# Minibinder mutations at a mixed polar and hydrophobic site on an acetyltransferase

The site on ribosomal protein S18-alanine N-acetyltransferase from Peptoniphilus sets aromatic and aliphatic side chains beside acidic and basic ones. A binder has to cover the hydrophobic surface without stranding the neighbouring charges away from water. Every structure and outcome here is computed, and none comes from a binding measurement.

Target sequence: MNGEFRIRKARTEDVDAIFKIEESSFDDAWSKKLITSVLENEFAHNYVAENEKLDLVGYIFISEILGDVSVDNIAVDKNYRGIGISKLLMDKLIDLYGNNPITLEVRTDNIEAVNLYKRYGFAESGLRKDYYGLGIDAIIMWRR

Starting minibinder, 80 residues: MEREEEKREVRRLFEEIKSGEIKSEEKFEEVKKIVEEMLKKALKRFPSGPLRVFYEVLGKGKISPATLYFALRILRAYID

Predicted complex (target, then binder):
């Protein structure tokens, strides 16, 4: 089943497709300006998931500074959720950086994402109160 | 700057960069200088390699919105 989807390095030409997913996925979406800047940035190591028709269906934005790794953004097109795309993206992260400390932040109410990250060895290490709006905190997670 | 005030400033700057609200080069340069000063202050407390990398990068001239975003993320890890 997963052989129908491929992970590849993101390219500058992906900006519009990424923004479409981003805008539909988050109330606090990254602007197209920030996405463009990240795709061109020397500290960023970004990947996309494609279906057989080469439509973008997901992405992961990773930054690395002196061995410290962060997942700065990750999303899957809502029409492609529940079929393992997030697993493919997380597998790529671990393939590249499994020997590095990795951090991410996630909404407390995103239980499925929290559970996914725990399966990949991430543990809760802190909280940022009201980070995603009033009453919605961010969980800080680390995989060491 | 008080620690709680510093946390709020970092969050505010994150939102400005993320949303694309910084519309002019002059305003971008103002944000850059604020972040640079925060990095300088943080380095006195935490002589960290990542903090030093971003402090040096911001001092080199024109930088991208992504670089400011990553600098703020590193700052946040040391301030919180």
């Amino acid at each position: 089943m997963n052989g129908e989807f491929r992970i590849r390095k993101a390219r500058t030409e992906d900006v519009d497709a990424i923004f479409k997913i981003e805008e539909s996925s988050f109330d606090d979406a990254w602007s197209k300006k920030l996405i463009t800047s990240v795709l061109e940035n020397e500290f960023a190591h970004n990947y996309v998931a494609e279906n057989e028709k080469l439509d973008l269906v997901g992405y992961i934005f990773i930054s690395e500074i002196l061995g410290d790794v962060s997942v700065d953004n990750i999303a899957v097109d809502k029409n492609y959720r529940g079929i393992g795309i997030s697993k493919l993206l997380m597998d790529k992260l671990i393939d590249l950086y499994g020997n590095n400390p990795i951090t991410l932040e996630v909404r407390t109410d995103n239980i499925e994402a929290v559970n996914l990250y725990k399966r990949y060895g991430f543990a809760e290490s802190g909280l940022r109160k009201d980070y995603y709006g009033l009453g919605i905190d961010a969980i800080i997670m680390w995989r060491r | 700057m008080e620690r709680e005030e510093e946390k709020r400033e970092v969050r505010r700057l994150f939102e400005e960069i993320k949303s694309g609200e910084i519309k002019s080069e002059e305003k971008f340069e103002e944000v850059k200088k604020i972040v640079e000063e925060m990095l300088k202050k943080a380095l006195k407390r935490f002589p960290s390699g990542p903090l030093r990398v971003f402090y040096e990068v911001l001092g080199k001239g024109k930088i991208s919105p992504a670089t400011l975003y990553f600098a703020l993320r590193i700052l946040r890890a040391y301030i919180d």

Each candidate is made from the best design so far and compared with it. All mutations are in the binder.

## Tyrosine in place of Phe54, Arg73 and Arg76

Following these three mutations, predicted binding is greatly reduced, and the candidate cannot be placed reliably. In the starting design, helix 3's Phe54 rests on target Phe43 and Ile65, while helix 4's Arg73 and Arg76 pair with target Asp72 and Glu105, respectively. Losing those salt bridges is a plausible cause, though no mutation is isolated.

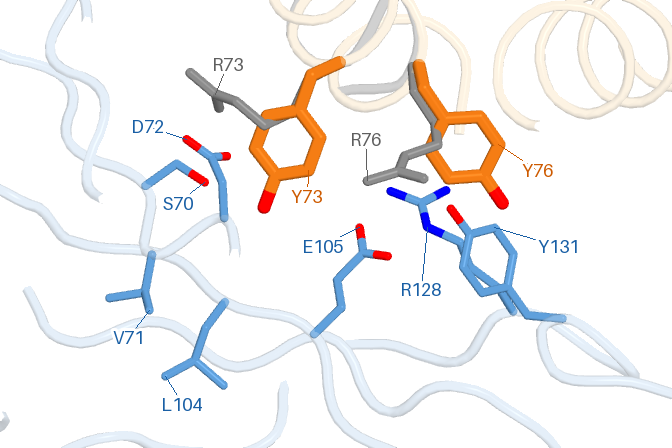
Tyrosine in place of Arg73 and Arg76, overlaid on the earlier pose, with old side chains gray, new ones orange and target residues, including Asp72 and Glu105, blue. In every panel, a dashed line is a polar contact in that particular model; the text goes by what most predictions agree on, which may be fewer bonds.

## Alanine in place of Arg73

As I read the prediction, this mutation alone is a large loss for binding. Arg73 pairs with target Asp72, hydrogen-bonds to target Ser63 and touches target Ser70. With alanine, no dependable pose emerges, suggesting that this polar patch needs a long, positive side chain.

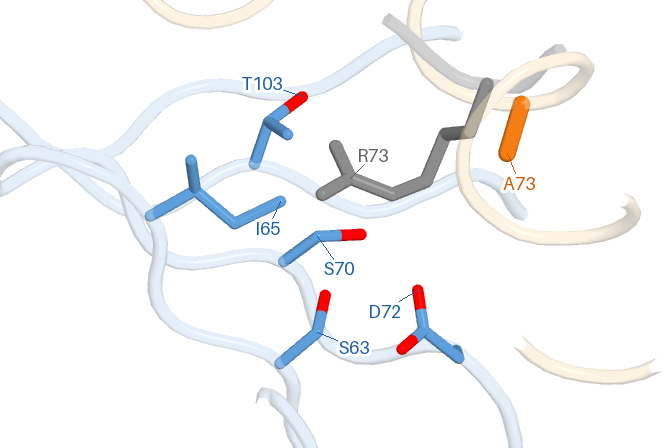
Alanine in place of Arg73, with target Ser63, Ser70 and Asp72.

## Leucine in place of Phe54

The Leu54 candidate's modelled grip is about as tight as before. Leucine keeps the contact with target Ile65 but leaves target Phe43, which binder Val57 now meets. That may compensate, but with no clear gain, Phe54 stays.

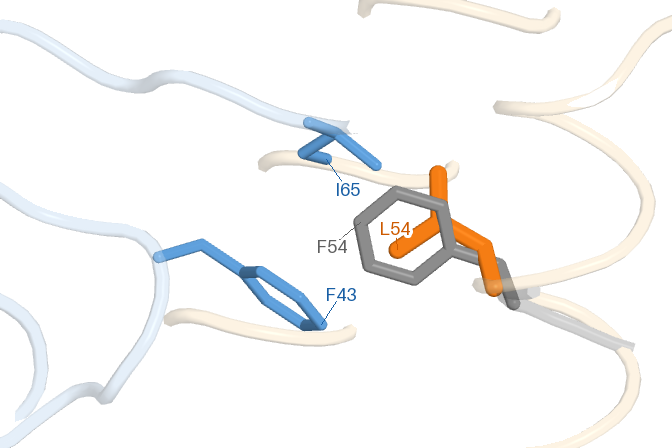
Leucine in place of Phe54, with target Phe43 and Ile65.

## Tyrosine in place of Arg76

Following this mutation, predicted binding is reduced. Tyrosine lies against target Arg128 and Tyr131 and removes a close approach of like charges, but gives up arginine's salt bridge to target Glu105 and hydrogen bond to Tyr131. Binder Arg73 picks up Glu105, apparently without making up the difference.

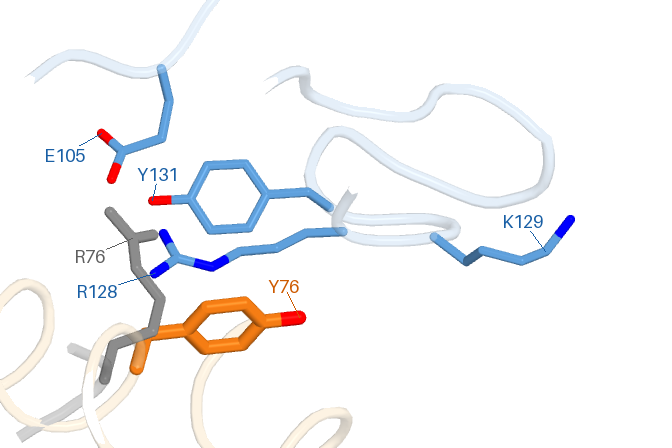
Tyrosine in place of Arg76, with target Glu105, Arg128 and Tyr131.

## Tyrosine in place of Pro50

To my eye, tyrosine here is a predicted loss for binding. Pro50, early in helix 3, sits against target Ile65 and Leu66. Tyrosine still touches Leu66 and hydrogen-bonds to its backbone, but loses Ile65, which may matter more.

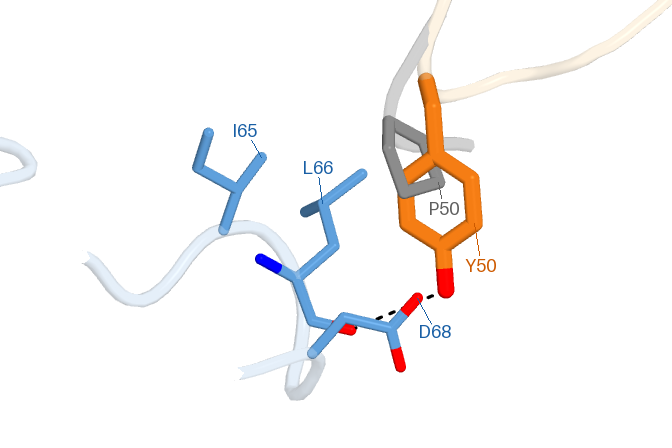
Tyrosine in place of Pro50, with target Ile65, Leu66 and Asp68.

## Tyrosine in place of Phe14, leucine in place of Gly49, histidine in place of Phe70

This candidate's computed grip is far looser than before. Binder position 14 still only grazes target Tyr131, and Leu49 gains contact with target Leu66. Phe70, on helix 4, nestles among target Val38, Asn41, Phe43, Ala44, Ser63 and Asp72, whereas the smaller, more polar histidine keeps only Phe43. An underfilled pocket is the likeliest explanation, although the other mutations may contribute.

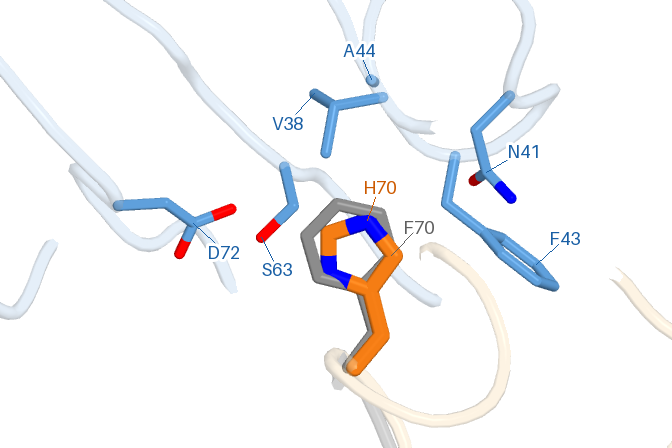
Histidine in place of Phe70, with target Val38, Phe43 and Ala44.

## Arginine in place of Ser19

Following this helix 1 mutation, predicted binding is enhanced, and the candidate becomes the best design so far. Arginine, like serine, only brushes target Ser31, so its own contacts do not explain the gain. Nearby, the backbone of binder Gly20 gains a hydrogen bond to Ser31, and binder Glu15 no longer sits close to the like charge of target Asp28. Either could help.

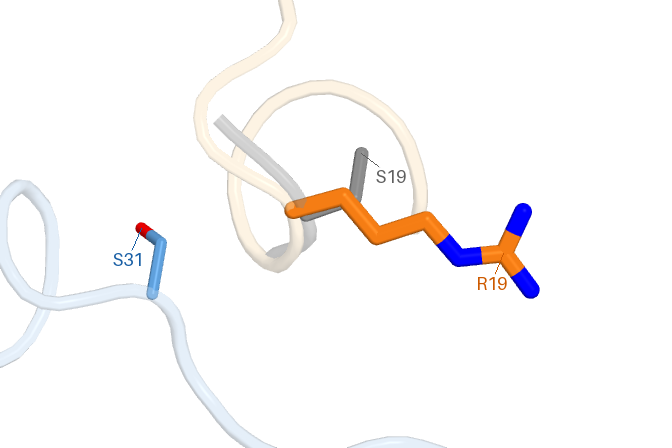
Arginine in place of Ser19, with target Ser31.

## Proline in place of Arg73

The way I see it, proline here is a large predicted loss for binding. The side chain that pairs with target Asp72 is gone, and the binder's placement becomes uncertain. Proline may also distort helix 4, but the alanine result suggests that removing arginine is damaging enough.

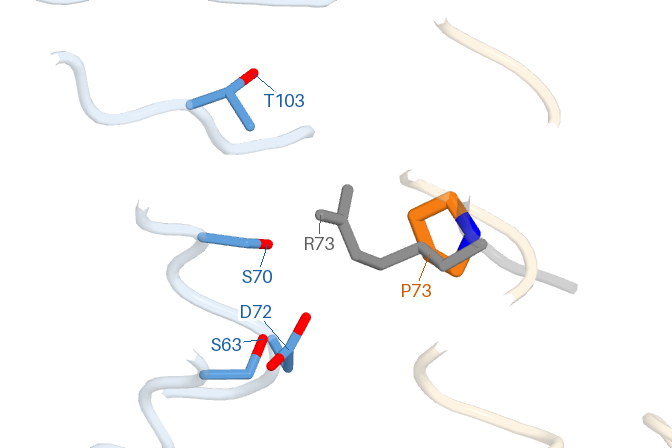
Proline in place of Arg73, overlaid on the earlier pose, with target Ser70 and Asp72.

## Histidine in place of Pro50, phenylalanine in place of Tyr69, lysine in place of Arg73

This candidate's predicted grip is tighter than before, and all three mutations are carried forward with Arg19. His50 keeps proline's contacts with target Ile65 and Leu66 while adding hydrogen bonds to target Asp68 and the Ile65 backbone. Phe69, on helix 4, stays against target Trp30 and Leu34 but lacks tyrosine's hydrogen bond to Trp30.

Where Arg73 pairs only with target Asp72, Lys73 also pairs with target Glu105 and hydrogen-bonds to target Ser70. Binder Arg76 gives up Glu105. Better polar pairing may explain the gain, but no single mutation can take the credit.

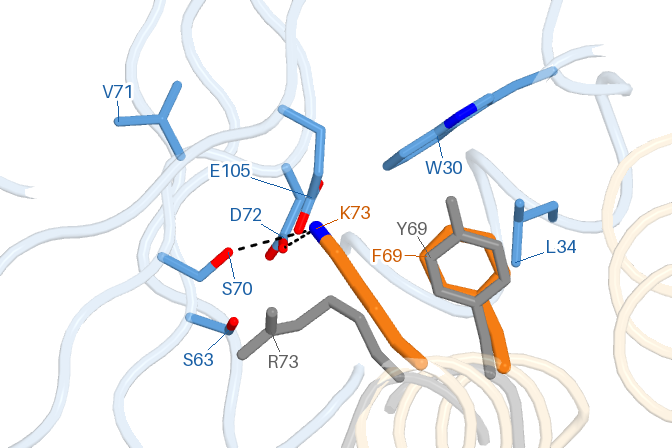
Lysine in place of Arg73 and phenylalanine in place of Tyr69, with target Trp30, Leu34, Asp72 and Glu105.

## Valine in place of Thr67, glutamate in place of Phe70, methionine in place of Arg76

Following these helix 4 mutations, computed binding is sharply reduced, with no trustworthy pose to inspect. Valine lacks the hydroxyl that bonds to target Asn41, and methionine replaces an arginine that engages target Tyr131. Glutamate would bring negative charge into a largely hydrophobic pocket near target Asp72. Any of these could contribute.

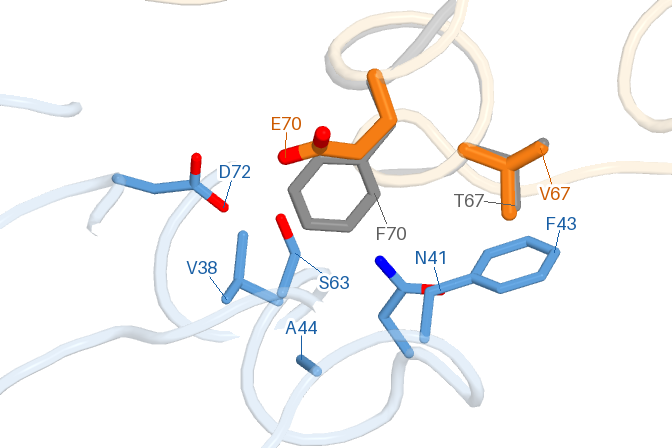
Glutamate in place of Phe70 and valine in place of Thr67, with target Asn41, Phe43 and Asp72.

## Leucine in place of Lys18, tyrosine in place of Phe69, tryptophan in place of Phe70

I read this combination as a large loss for modelled binding. Leu18, on helix 1, still meets target Trp30 and Ser31 but loses lysine's salt bridge to target Asp28 and contact with target Leu34. Tyr69 keeps its ring contacts and adds target Asp72. Trp70 hydrogen-bonds to Asp72 but leaves target Val38, while binder Thr67 loses target Asn41. Both the missing charge and the bulkier ring are suspects.

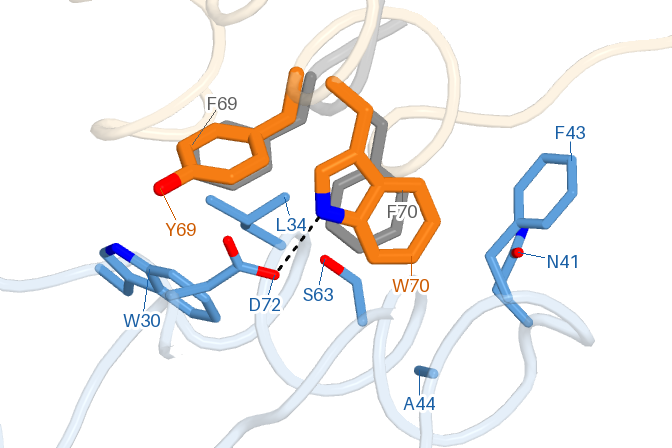
Tryptophan in place of Phe70 and tyrosine in place of Phe69, with target Trp30, Phe43 and Asp72.

## Leucine in place of Phe14

The Leu14 candidate's expected grip is essentially no tighter or looser than before. Neither side chain makes lasting contact with the target from this helix 1 position. Polar contacts shift around binder Lys73, Arg76 and Asp80 with no evident net benefit, and Phe14 stays.

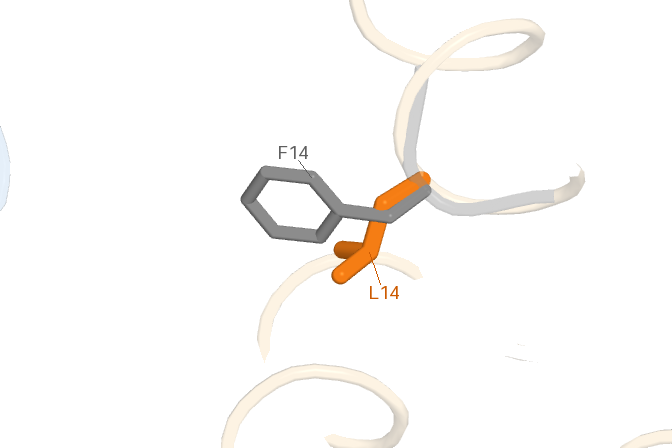
Leucine in place of Phe14, with no target residue near enough to draw.

## Phenylalanine in place of His50, asparagine in place of Ser64, tyrosine in place of Asp80

Following these mutations, predicted binding is reduced. Phe50 still covers target Ile65 and Leu66 but cannot make histidine's hydrogen bonds. In the binder's loop, Asn64 keeps a bond to target Asn41 and adds one to target Ser37, while binder Ala66 loses its own to Ser37. The terminal Tyr80 touches target Arg128 as well as Tyr131. The lost hydrogen bonds may outweigh the added contacts.

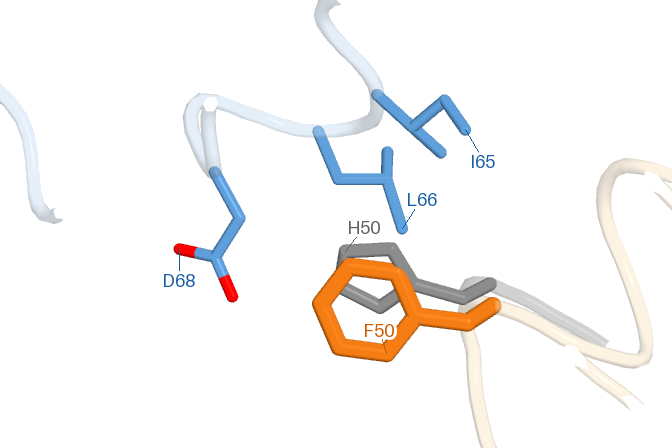
Phenylalanine in place of His50, with target Ile65, Leu66 and Asp68.

## Alanine in place of Glu16

As I see it, this mutation is a non-event for predicted binding. Neither residue engages the target consistently from this spot on helix 1, which probably explains the indifference. Glu16 stays.

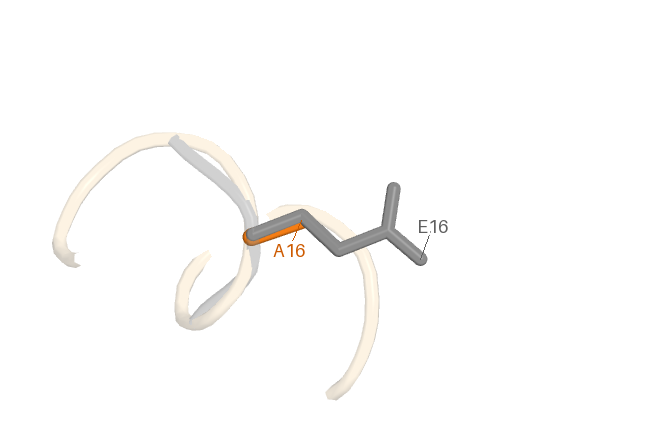
Alanine in place of Glu16, with no target residue near enough to draw.

## Threonine in place of Ser64, tyrosine in place of Phe70, alanine in place of Arg76

This candidate's modelled grip is looser than before. Thr64 bonds to target Ser37 instead of Asn41, which also loses its bond to binder Thr67. Tyr70 gives up target Val38 and Ala44. Ala76 scarcely reaches target Arg128 and drops arginine's contacts with target Tyr131. This candidate alone cannot separate these losses.

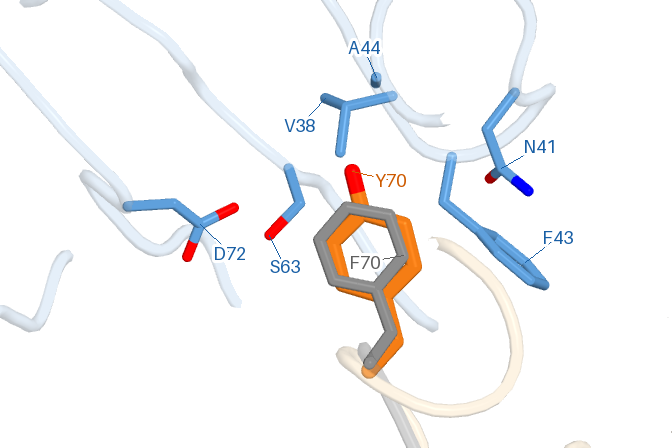
Tyrosine in place of Phe70 within the triple mutant, with target Val38, Asn41 and Ala44.

## Tyrosine in place of Phe70

Following this mutation alone, predicted binding is about unaltered, and Phe70 stays. Tyrosine again leaves target Val38 and Ala44 while holding target Asn41, Phe43 and Ser63. The previous loss therefore probably involves binder Thr64 or Ala76, or their combination with tyrosine.

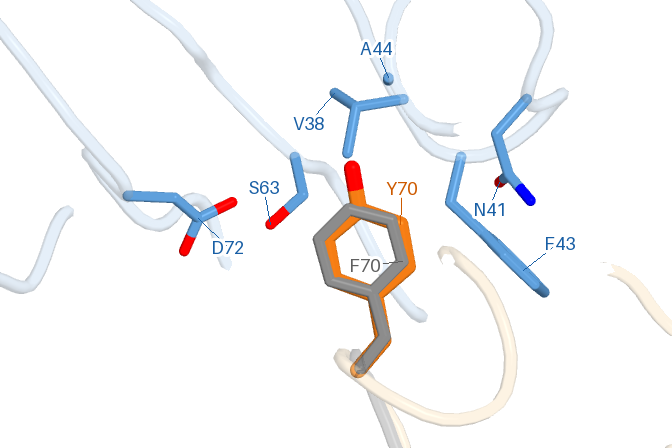
Tyrosine in place of Phe70, with target Asn41, Phe43 and Ser63.

## The resulting design

The best design overall has arginine in place of Ser19, histidine in place of Pro50, phenylalanine in place of Tyr69 and lysine in place of Arg73. It is predicted to bind better than the start, with a confidently modelled interface.

Final sequence: MEREEEKREVRRLFEEIKRGEIKSEEKFEEVKKIVEEMLKKALKRFPSGHLRVFYEVLGKGKISPATLFFALKILRAYID

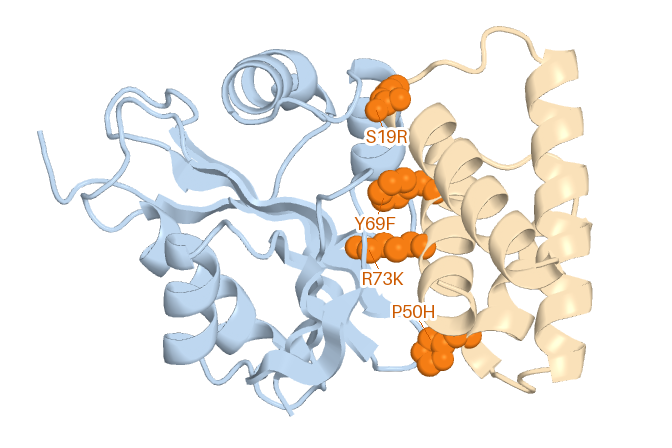
The final complex, with the target pale blue, the binder pale orange and side chains that differ from the start as orange spheres.

## What this target wants from a binder

The predictions favor a helix 4 that presents a positive charge and an aromatic ring together. Binder position 73 needs lysine or arginine facing target Asp72, and alanine or proline there is very costly. Position 70 suits phenylalanine or tyrosine against target Phe43. Histidine, glutamate and tryptophan there appear only in much poorer candidates, always alongside other mutations. Arginine beats tyrosine at position 76, and an aromatic ring at 69 covers target Trp30 and Leu34.

Around that core, the favored design pairs binder Lys18 with target Asp28 and offers the hydroxyls of binder Ser64 and Thr67 to target Asn41, though none of these is tested alone. Binder position 50 seems best served by keeping contact with target Ile65 and Leu66, with histidine adding hydrogen bonds. Arginine is favored at 19, perhaps indirectly, while leucine at 14 or 54 and alanine at 16 are tolerated. The predictions argue against tyrosine at 50 and, most clearly, against removing the positive charge that faces the target's acidic patch.